# Reshaping a nanobody against a HicB-like antitoxin

Our target is a HicB-like antitoxin domain-containing protein from the Parcubacteria group. The site has two parts: strands that include a stretch of alternating polar and nonpolar residues, and helices that mix greasy side chains with glutamates. The binder is a nanobody of 115 residues.

Target sequence: MNTLAFQLSVSFIKENDQFVAFSPALDLSTAGKTLEEAKKHFTEAAQLFFEELKESGNTEEVLSGLGWAKKNDSFIPPMIVSQQIESIRIPAF

Starting nanobody: EVQLVESGGGLVQTGDSLRLSCAASGSILSNNDVAWFRQAPGKQRELVARVGSRGITFYADFAKVRFTISRDTAKQTVYLQMSSLRPEDTAVYYCAVIWGGSYYWGQGTQVTVSS

Predicted complex (target, then binder):
Amino acid sequence: MNTLAFQLSVSFIKENDQFVAFSPALDLSTAGKTLEEAKKHFTEAAQLFFEELKESGNTEEVLSGLGWAKKNDSFIPPMIVSQQIESIRIPAF
Amino acid sequence: EVQLVESGGGLVQTGDSLRLSCAASGSILSNNDVAWFRQAPGKQRELVARVGSRGITFYADFAKVRFTISRDTAKQTVYLQMSSLRPEDTAVYYCAVIWGGSYYWGQGTQVTVSS
């Protein structure tokens, strides 16, 4: 059985009583009650995402729309070049 | 629990428009990847359109000009606006979402386009 591996940047955000995992490269998110569960759910969700694309024959088309590049029969995810904390002033209520 | 209910299908003529709706339970559609798929008799299921968790849209080539996916998070509903329908668009249309570690599908709504 052939499998492919690639690395994705994933952000984890605490929301109320759950953790949300988000991948900009896939524009995909999922959740779990703990950080560890959110990590597990994200891996499963990403695998399901690619499995459906393969089954429906849409892998190249969808990934290209998400900004992935094709190189030598491989797909290269978009590169994250920076992550920063910014101070933003907003109107007070 | 996740529930998705499609509606808006029907019998129409070539050139007509239809708007499909997919109602979701709870707040499932606020941040999740949502897609429309279709399956015609004797064919494999194919992706029609997708809106990702932060709003990036994708359309299959056959849908790019004629179909529009949109989301109304206040109503927890996703739409597929279809115009210039053709007989080859005849299929059962499904909405789908990945929630937690699972794929969830609606029951599907039939769209039939006559000559």
């Amino acid at each position: 059985m052939n499998t492919l591996a690639f690395q994705l940047s994933v952000s984890f955000i605490k929301e109320n009583d759950q953790f949300v995992a988000f991948s900009p490269a896939l524009d995909l998110s999922t959740a779990g009650k703990t950080l560890e569960e959110a990590k597990k759910h994200f891996t499963e969700a990403a695998q399901l995402f690619f499995e459906e694309l393969k089954e429906s024959g849409n892998t190249e088309e969808v990934l290209s729309g998400l900004g992935w590049a094709k190189k030598n029969d491989s797909f290269i995810p978009p590169m994250i070049v920076s992550q920063q904390i910014e101070s933003i002033r907003i109107p007070a209520f | 629990e996740v529930q998705l209910v499609e509606s808006g299908g029907g019998l129409v003529q070539t050139g007509d428009s239809l708007r499909l709706s997919c109602a979701a339970s709870g707040s499932i559609l606020s941040n999740n990847d949502v897609a429309w798929f279709r399956q015609a008799p004797g064919k494999q299921r194919e992706l029609v359109a997708r809106v990702g968790s932060r709003g990036i849209t994708f359309y299959a080539d056959f849908a790019k000009v004629r179909f529009t996916i949109s989301r109304d998070t206040a109503k927890q509903t996703v739409y597929l606006q279809m115009s210039s329908l053709r007989p080859e668009d005849t299929a059962v249309y499904y909405c789908a979402v990945i929630w937690g570690g699972s794929y969830y599908w609606g029951q599907g709504t039939q769209v039939t386009v006559s000559s």

Numbering runs sequentially along each chain, without an antibody scheme. Every structure and every shift in binding here is computed, and none has been checked by experiment.

At the outset, the nanobody's CDR2 loop lies along the target's strand at D27 and L28, while CDR3 reaches the helix bearing A45, L48, F49 and E52. Each step makes substitutions in the best design so far and is judged against it.

## Step 1: I98L

We begin with I98L in CDR3, which is predicted to bind worse. The original isoleucine rests against the target's A45 and F49. With leucine, the model cannot place the nanobody reliably. The two side chains are equally large and similarly greasy, so the position of the branch probably matters here. We keep I98.

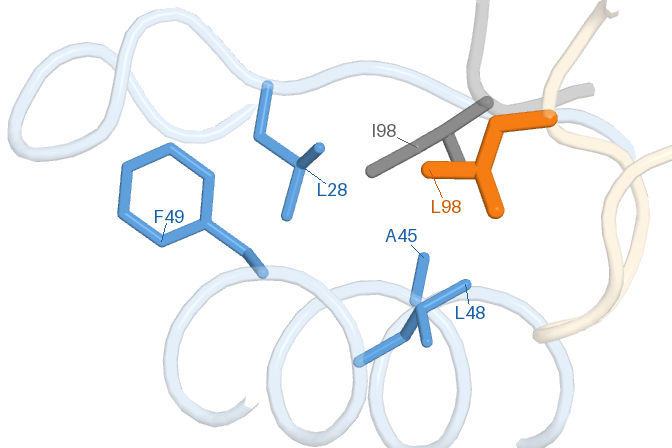
I98L beside target L28, A45, L48 and F49, with the old side chain gray, the new one orange and target residues blue, as in all close-ups. In every panel, a dashed line is a polar contact in that particular model; the text counts only contacts that most of the models share.

## Step 2: R50K

R50K, in CDR2, is predicted to be damaging. The arginine hydrogen bonds to the target's backbone at L26 and D27 and leans on F49, whereas the lysine variant has no dependable binding geometry. Lysine preserves the charge, which suggests that arginine's reach or its broad, hydrogen-bonding tip is what counts. R50 stays.

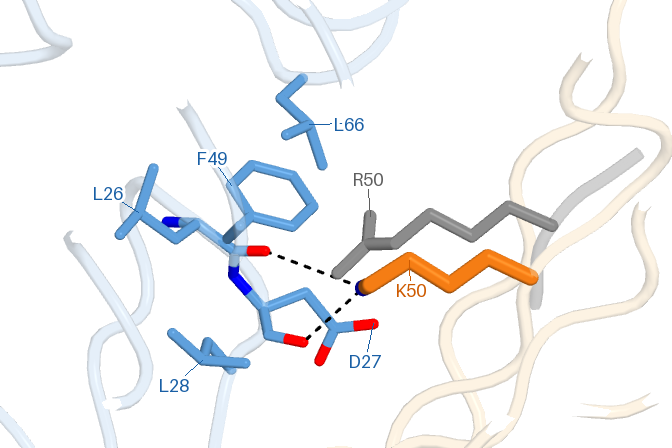
R50K with target L26, D27, L28, F49 and L66.

## Step 3: S102K

Back in CDR3, S102K is predicted to be tolerated, with binding about the same. Serine only grazes the target's L48, and so does lysine. The added length and charge apparently find no partner, and the substitution is not carried forward.

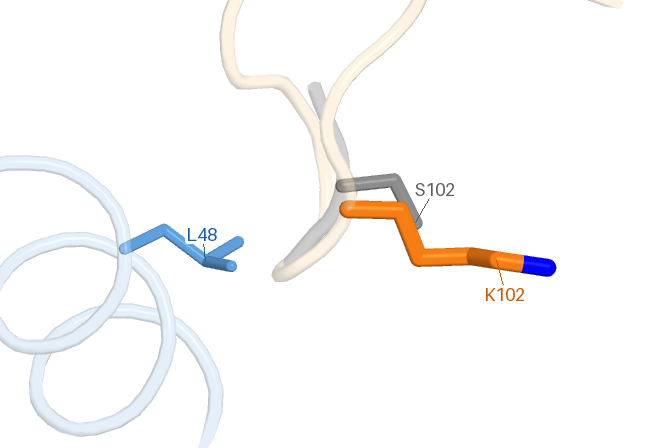
S102K next to target L48.

## Step 4: F58R

With F58R in CDR2, the nanobody is predicted to bind more weakly. Its phenylalanine lies against the target's E61 and V62. An arginine could in principle pair with that glutamate, but no convincing complex emerges. The ring's nonpolar surface seems more useful than the charge, so we retain it.

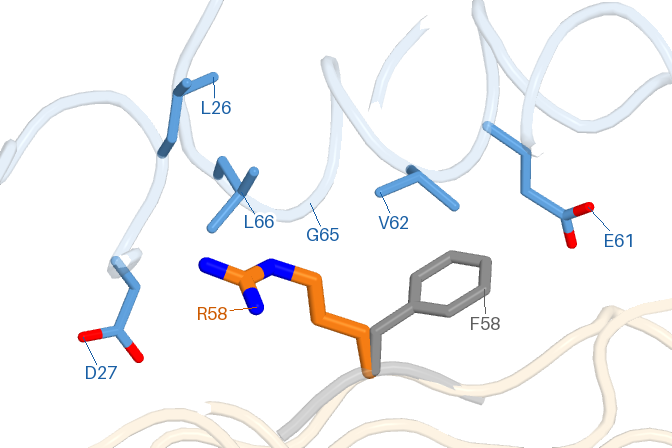
F58R, laid onto the earlier design's pose, with target L26, D27, E61, V62, G65 and L66.

## Step 5: R50L

R50L makes the nanobody less likely to bind, by the model, and leaves its placement uncertain. Leucine might cover the target's F49, but its side chain cannot replace the hydrogen bonds to L26 and D27. Taken with lysine, this suggests that neither greasiness nor charge alone suffices. The starting design remains the best design so far.

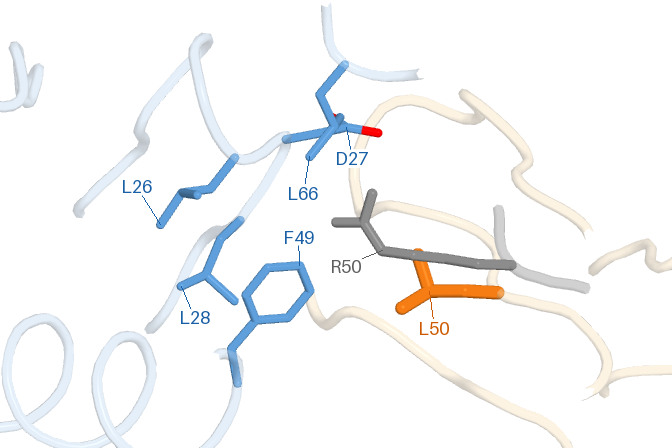
R50L among target L26, D27, L28, F49 and L66.

## Step 6: T57I

Next comes T57I in CDR2, and it is predicted to bind better. Neither threonine nor isoleucine keeps a steady contact with the target, so the contacts do not explain the gain. An effect on the loop's own shape is possible. We carry I57 forward.

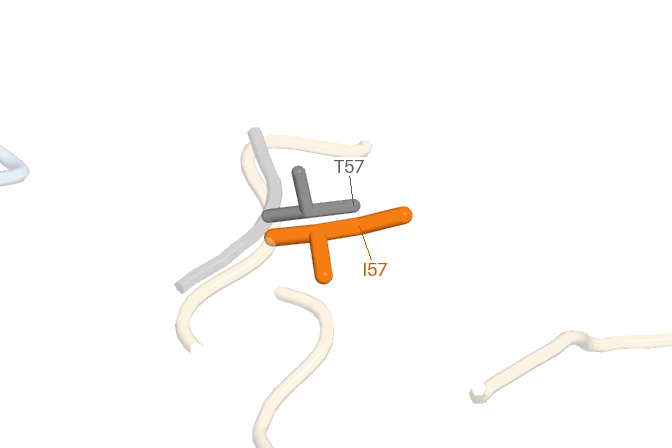
T57I, with no target residue close enough to be drawn.

## Step 7: R54H

R54H, also in CDR2, is predicted to be advantageous. Like arginine, histidine sits against the target's F22 and hydrogen bonds to D27 through its backbone. Elsewhere, backbone hydrogen bonds disappear from the nanobody's N31 to target S29, from L47 to target N58, and from S53 to target D27.

Those losses offer no explanation for a gain, though a compact ring may suit F22 better than a long, charged chain. H54 joins the best design so far.

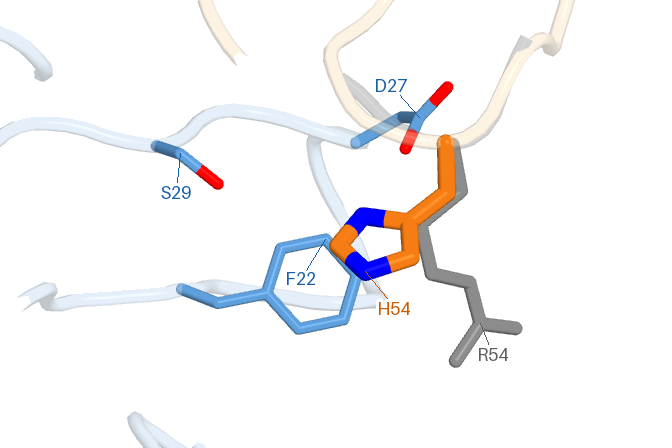
R54H with target F22, D27 and S29.

## Step 8: D33F, I56F and Y103R

Together, D33F, I56F and Y103R are predicted to bind more tightly. In CDR1, the aspartate at 33 lies against the target's L28, and phenylalanine reaches both L28 and F49, a more natural match for that greasy patch. In CDR2, F56 keeps the isoleucine's contacts with target D27 and L66 and extends to G65. In CDR3, R103 covers target L48 and E52 as tyrosine does, and adds a hydrogen bond to the backbone of L48.

Their neighbours rearrange too. The nanobody's R50 gives up its bond to target L26, forms a salt bridge with E52 and hydrogen bonds to N58. Its R45 lets go of target E52, its L47 leaves target N58, and its S53 gains a bond to the backbone of target S29. All three substitutions go forward, and we cannot assign the credit to any one.

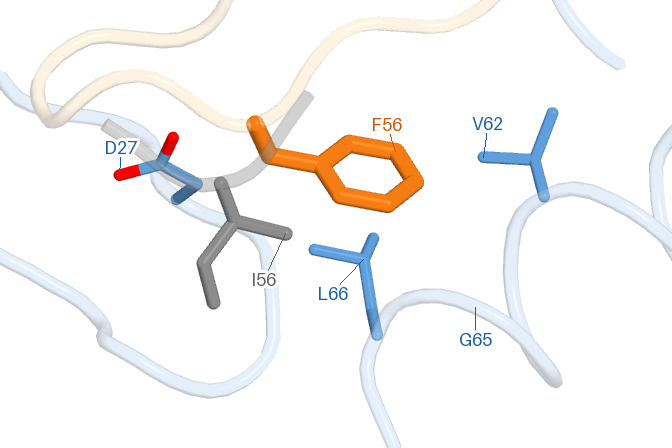
I56F against target D27, V62, G65 and L66.

## Step 9: S102G

S102G is predicted to bind better. Glycine, like serine, only brushes the target's L48, and the contacts change elsewhere. The nanobody's L29 now meets target S29 and T30, and its I98 gains target L28 while S53 loses it. Since lysine makes little difference here, the benefit may come from glycine's backbone freedom, which could let the loops settle differently. We adopt G102.

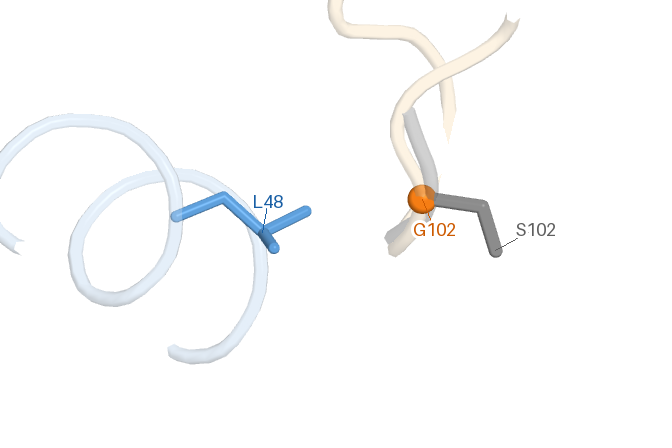
S102G near target L48.

## Step 10: G52N

G52N, in CDR2, is predicted to bind far worse. Glycine hardly meets the target's D27, while asparagine presses against it and forms a hydrogen bond. The nanobody's F33 also gains target L66, and I98 gains L48. However, its L29 loses target V20, S29 and T30.

A new hydrogen bond, then, is no guarantee of improvement. The added side chain plausibly shifts the nanobody and draws CDR1 off the strands. We keep the glycine.

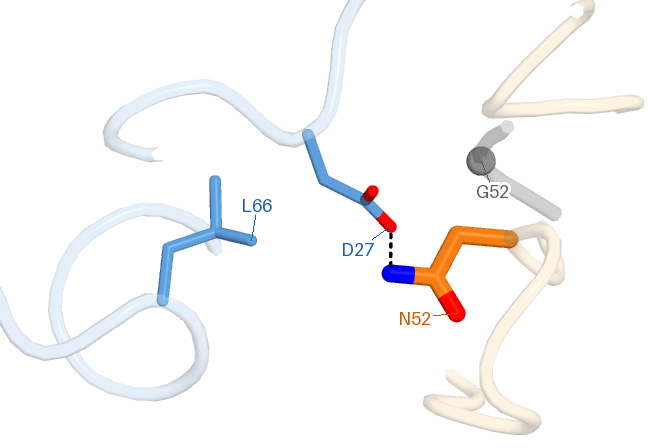
G52N beside target D27 and L66.

## Step 11: R50Y, G55D and F56L

The CDR2 combination R50Y, G55D and F56L is predicted to be highly damaging, and the model finds no trustworthy arrangement. Tyrosine cannot reproduce R50's salt bridge to target E52. Aspartate brings a negative charge to where G55's backbone bonds to the acidic target D27. Leucine offers less surface than F56 spreads over target D27, G65 and L66. Any of these could contribute, and none is kept.

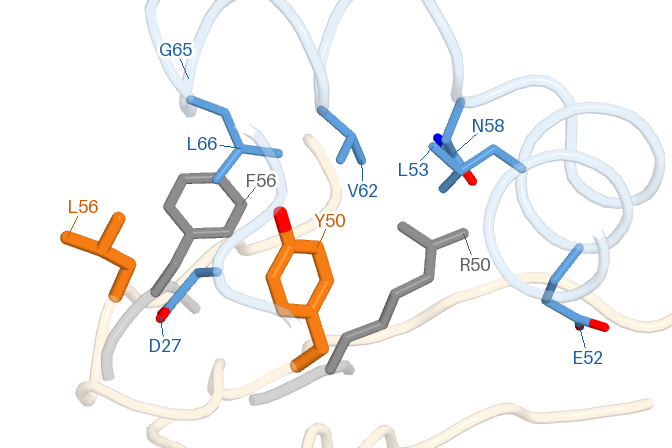
F56L and R50Y with target D27, E52, L53, N58, V62, G65 and L66.

## Step 12: R50K, G52A and G101R

With R50K, G52A and G101R, the design is much less likely to bind, by the model. No reliable complex shows us the new contacts. Lysine, already unfavorable alone in the starting design, replaces the arginine that holds target E52 and N58. Alanine adds bulk near target D27, and arginine replaces a CDR3 glycine that skims target H41, E44 and L48. We cannot separate their effects, and we leave all three behind.

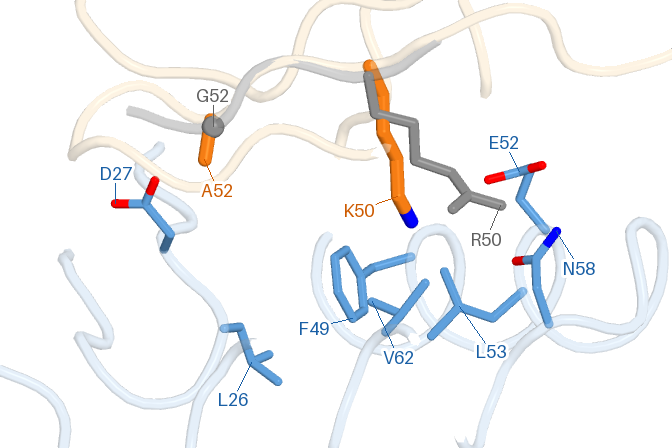
R50K and G52A, laid onto the earlier design's pose, with target L26, D27, F49, E52, L53, N58 and V62.

## Step 13: F58G

F58G is predicted to bind much more weakly. The nanobody's F58 by now touches the target's N58, E61 and V62. Glycine removes that side chain entirely, and the binding mode becomes uncertain. Alongside the arginine result, this argues for a large, nonpolar group here. F58 stays.

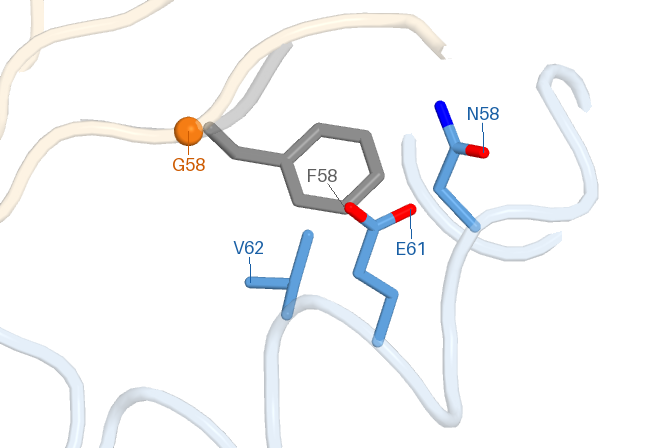
F58G with target N58, E61 and V62.

## Step 14: G100L

For G100L in CDR3, the prediction is weaker binding. Leucine preserves the backbone hydrogen bond to the target's T30 and adds contact with A31 and H41, while the nanobody's S53 regains target L28. But its L29 again comes away from target V20, S29 and T30, as with G52N. That repeated loss suggests the local packing comes at the expense of CDR1's fit. We stay with G100.

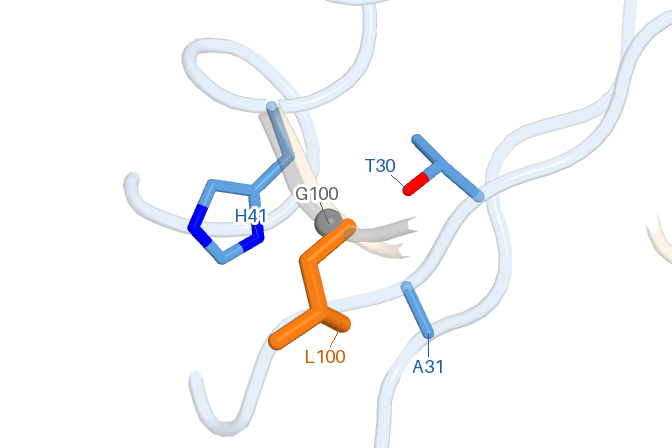
G100L beside target T30, A31 and H41.

## Step 15: S53V, G100A and G102V

S53V, G100A and G102V together are predicted to bind far worse, with no settled position on the target. The nanobody's S53 touches target F22, bonds to D27 through its backbone and hydrogen bonds to S29. Valine lacks the hydroxyl for those side-chain bonds. The other substitutions may stiffen CDR3 near target T30 and L48. The cause could lie in either loop, and the set is dropped.

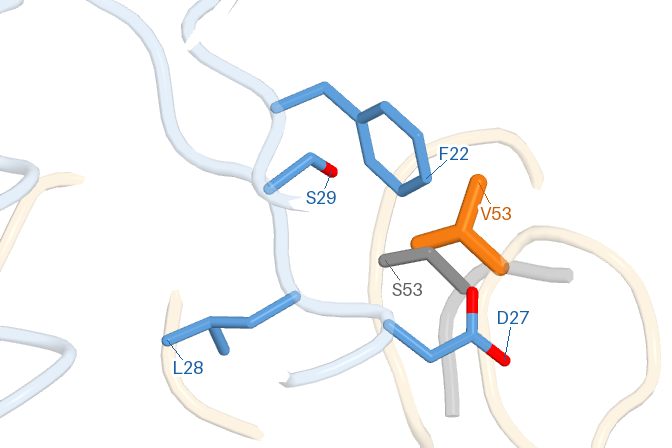
S53V with target F22, D27, L28 and S29.

## Step 16: G52E

G52E is predicted to be severely damaging. The nanobody's glycine sits just at the edge of the target's D27, and with glutamate the model gives no credible complex. Charge repulsion may contribute, but neutral asparagine also fares badly, so lack of room is the simpler inference. G52 remains.

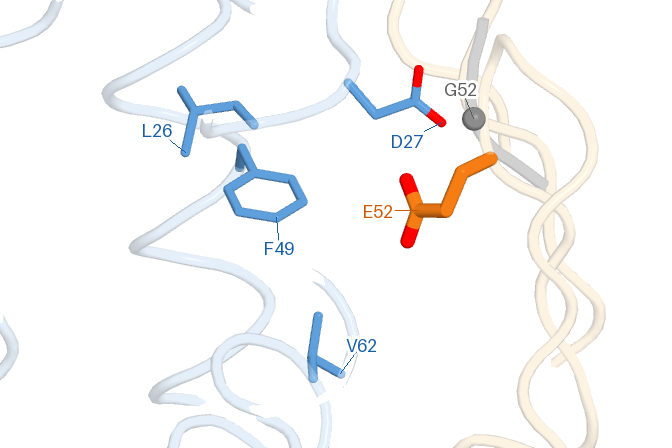
G52E among target L26, D27, F49 and V62.

## The resulting design: D33F, R54H, I56F, T57I, S102G and Y103R

The overall best is the design from step 9. It is predicted to bind far better than the start, and its interface is modelled with confidence.

Final nanobody: EVQLVESGGGLVQTGDSLRLSCAASGSILSNNFVAWFRQAPGKQRELVARVGSHGFIFYADFAKVRFTISRDTAKQTVYLQMSSLRPEDTAVYYCAVIWGGGRYWGQGTQVTVSS

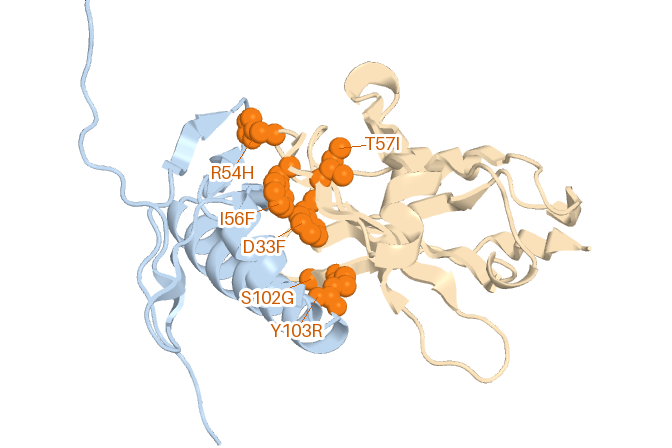
The whole final complex, with the target pale blue, the binder pale orange and side chains that differ from the start as orange spheres.

What does this target want? Along its strand, the predictions favor a close-fitting CDR2. The nanobody's residues 53 to 56 bond to target D27 through their backbones, S53 offers a hydroxyl to target S29, and H54 lays a ring against target F22. The nanobody's L29 stays on the strands in the preferred arrangement.

Toward the helices, they favor shaped nonpolar side chains: isoleucine at nanobody position 98 against target L28, A45 and F49, and phenylalanine at 58 against target V62. Arginine is preferred at 50, where it pairs with target E52 and bonds to N58. The nanobody's F33, F56 and R103 are supported as a group, and I57 helps without a steady contact.

Finally, the predictions favor glycine at nanobody positions 52, 100 and 102. They advise against replacing R50 or F58, against leucine at 98, and against added bulk at 52 or 100, where new contacts can come with a poorer fit overall.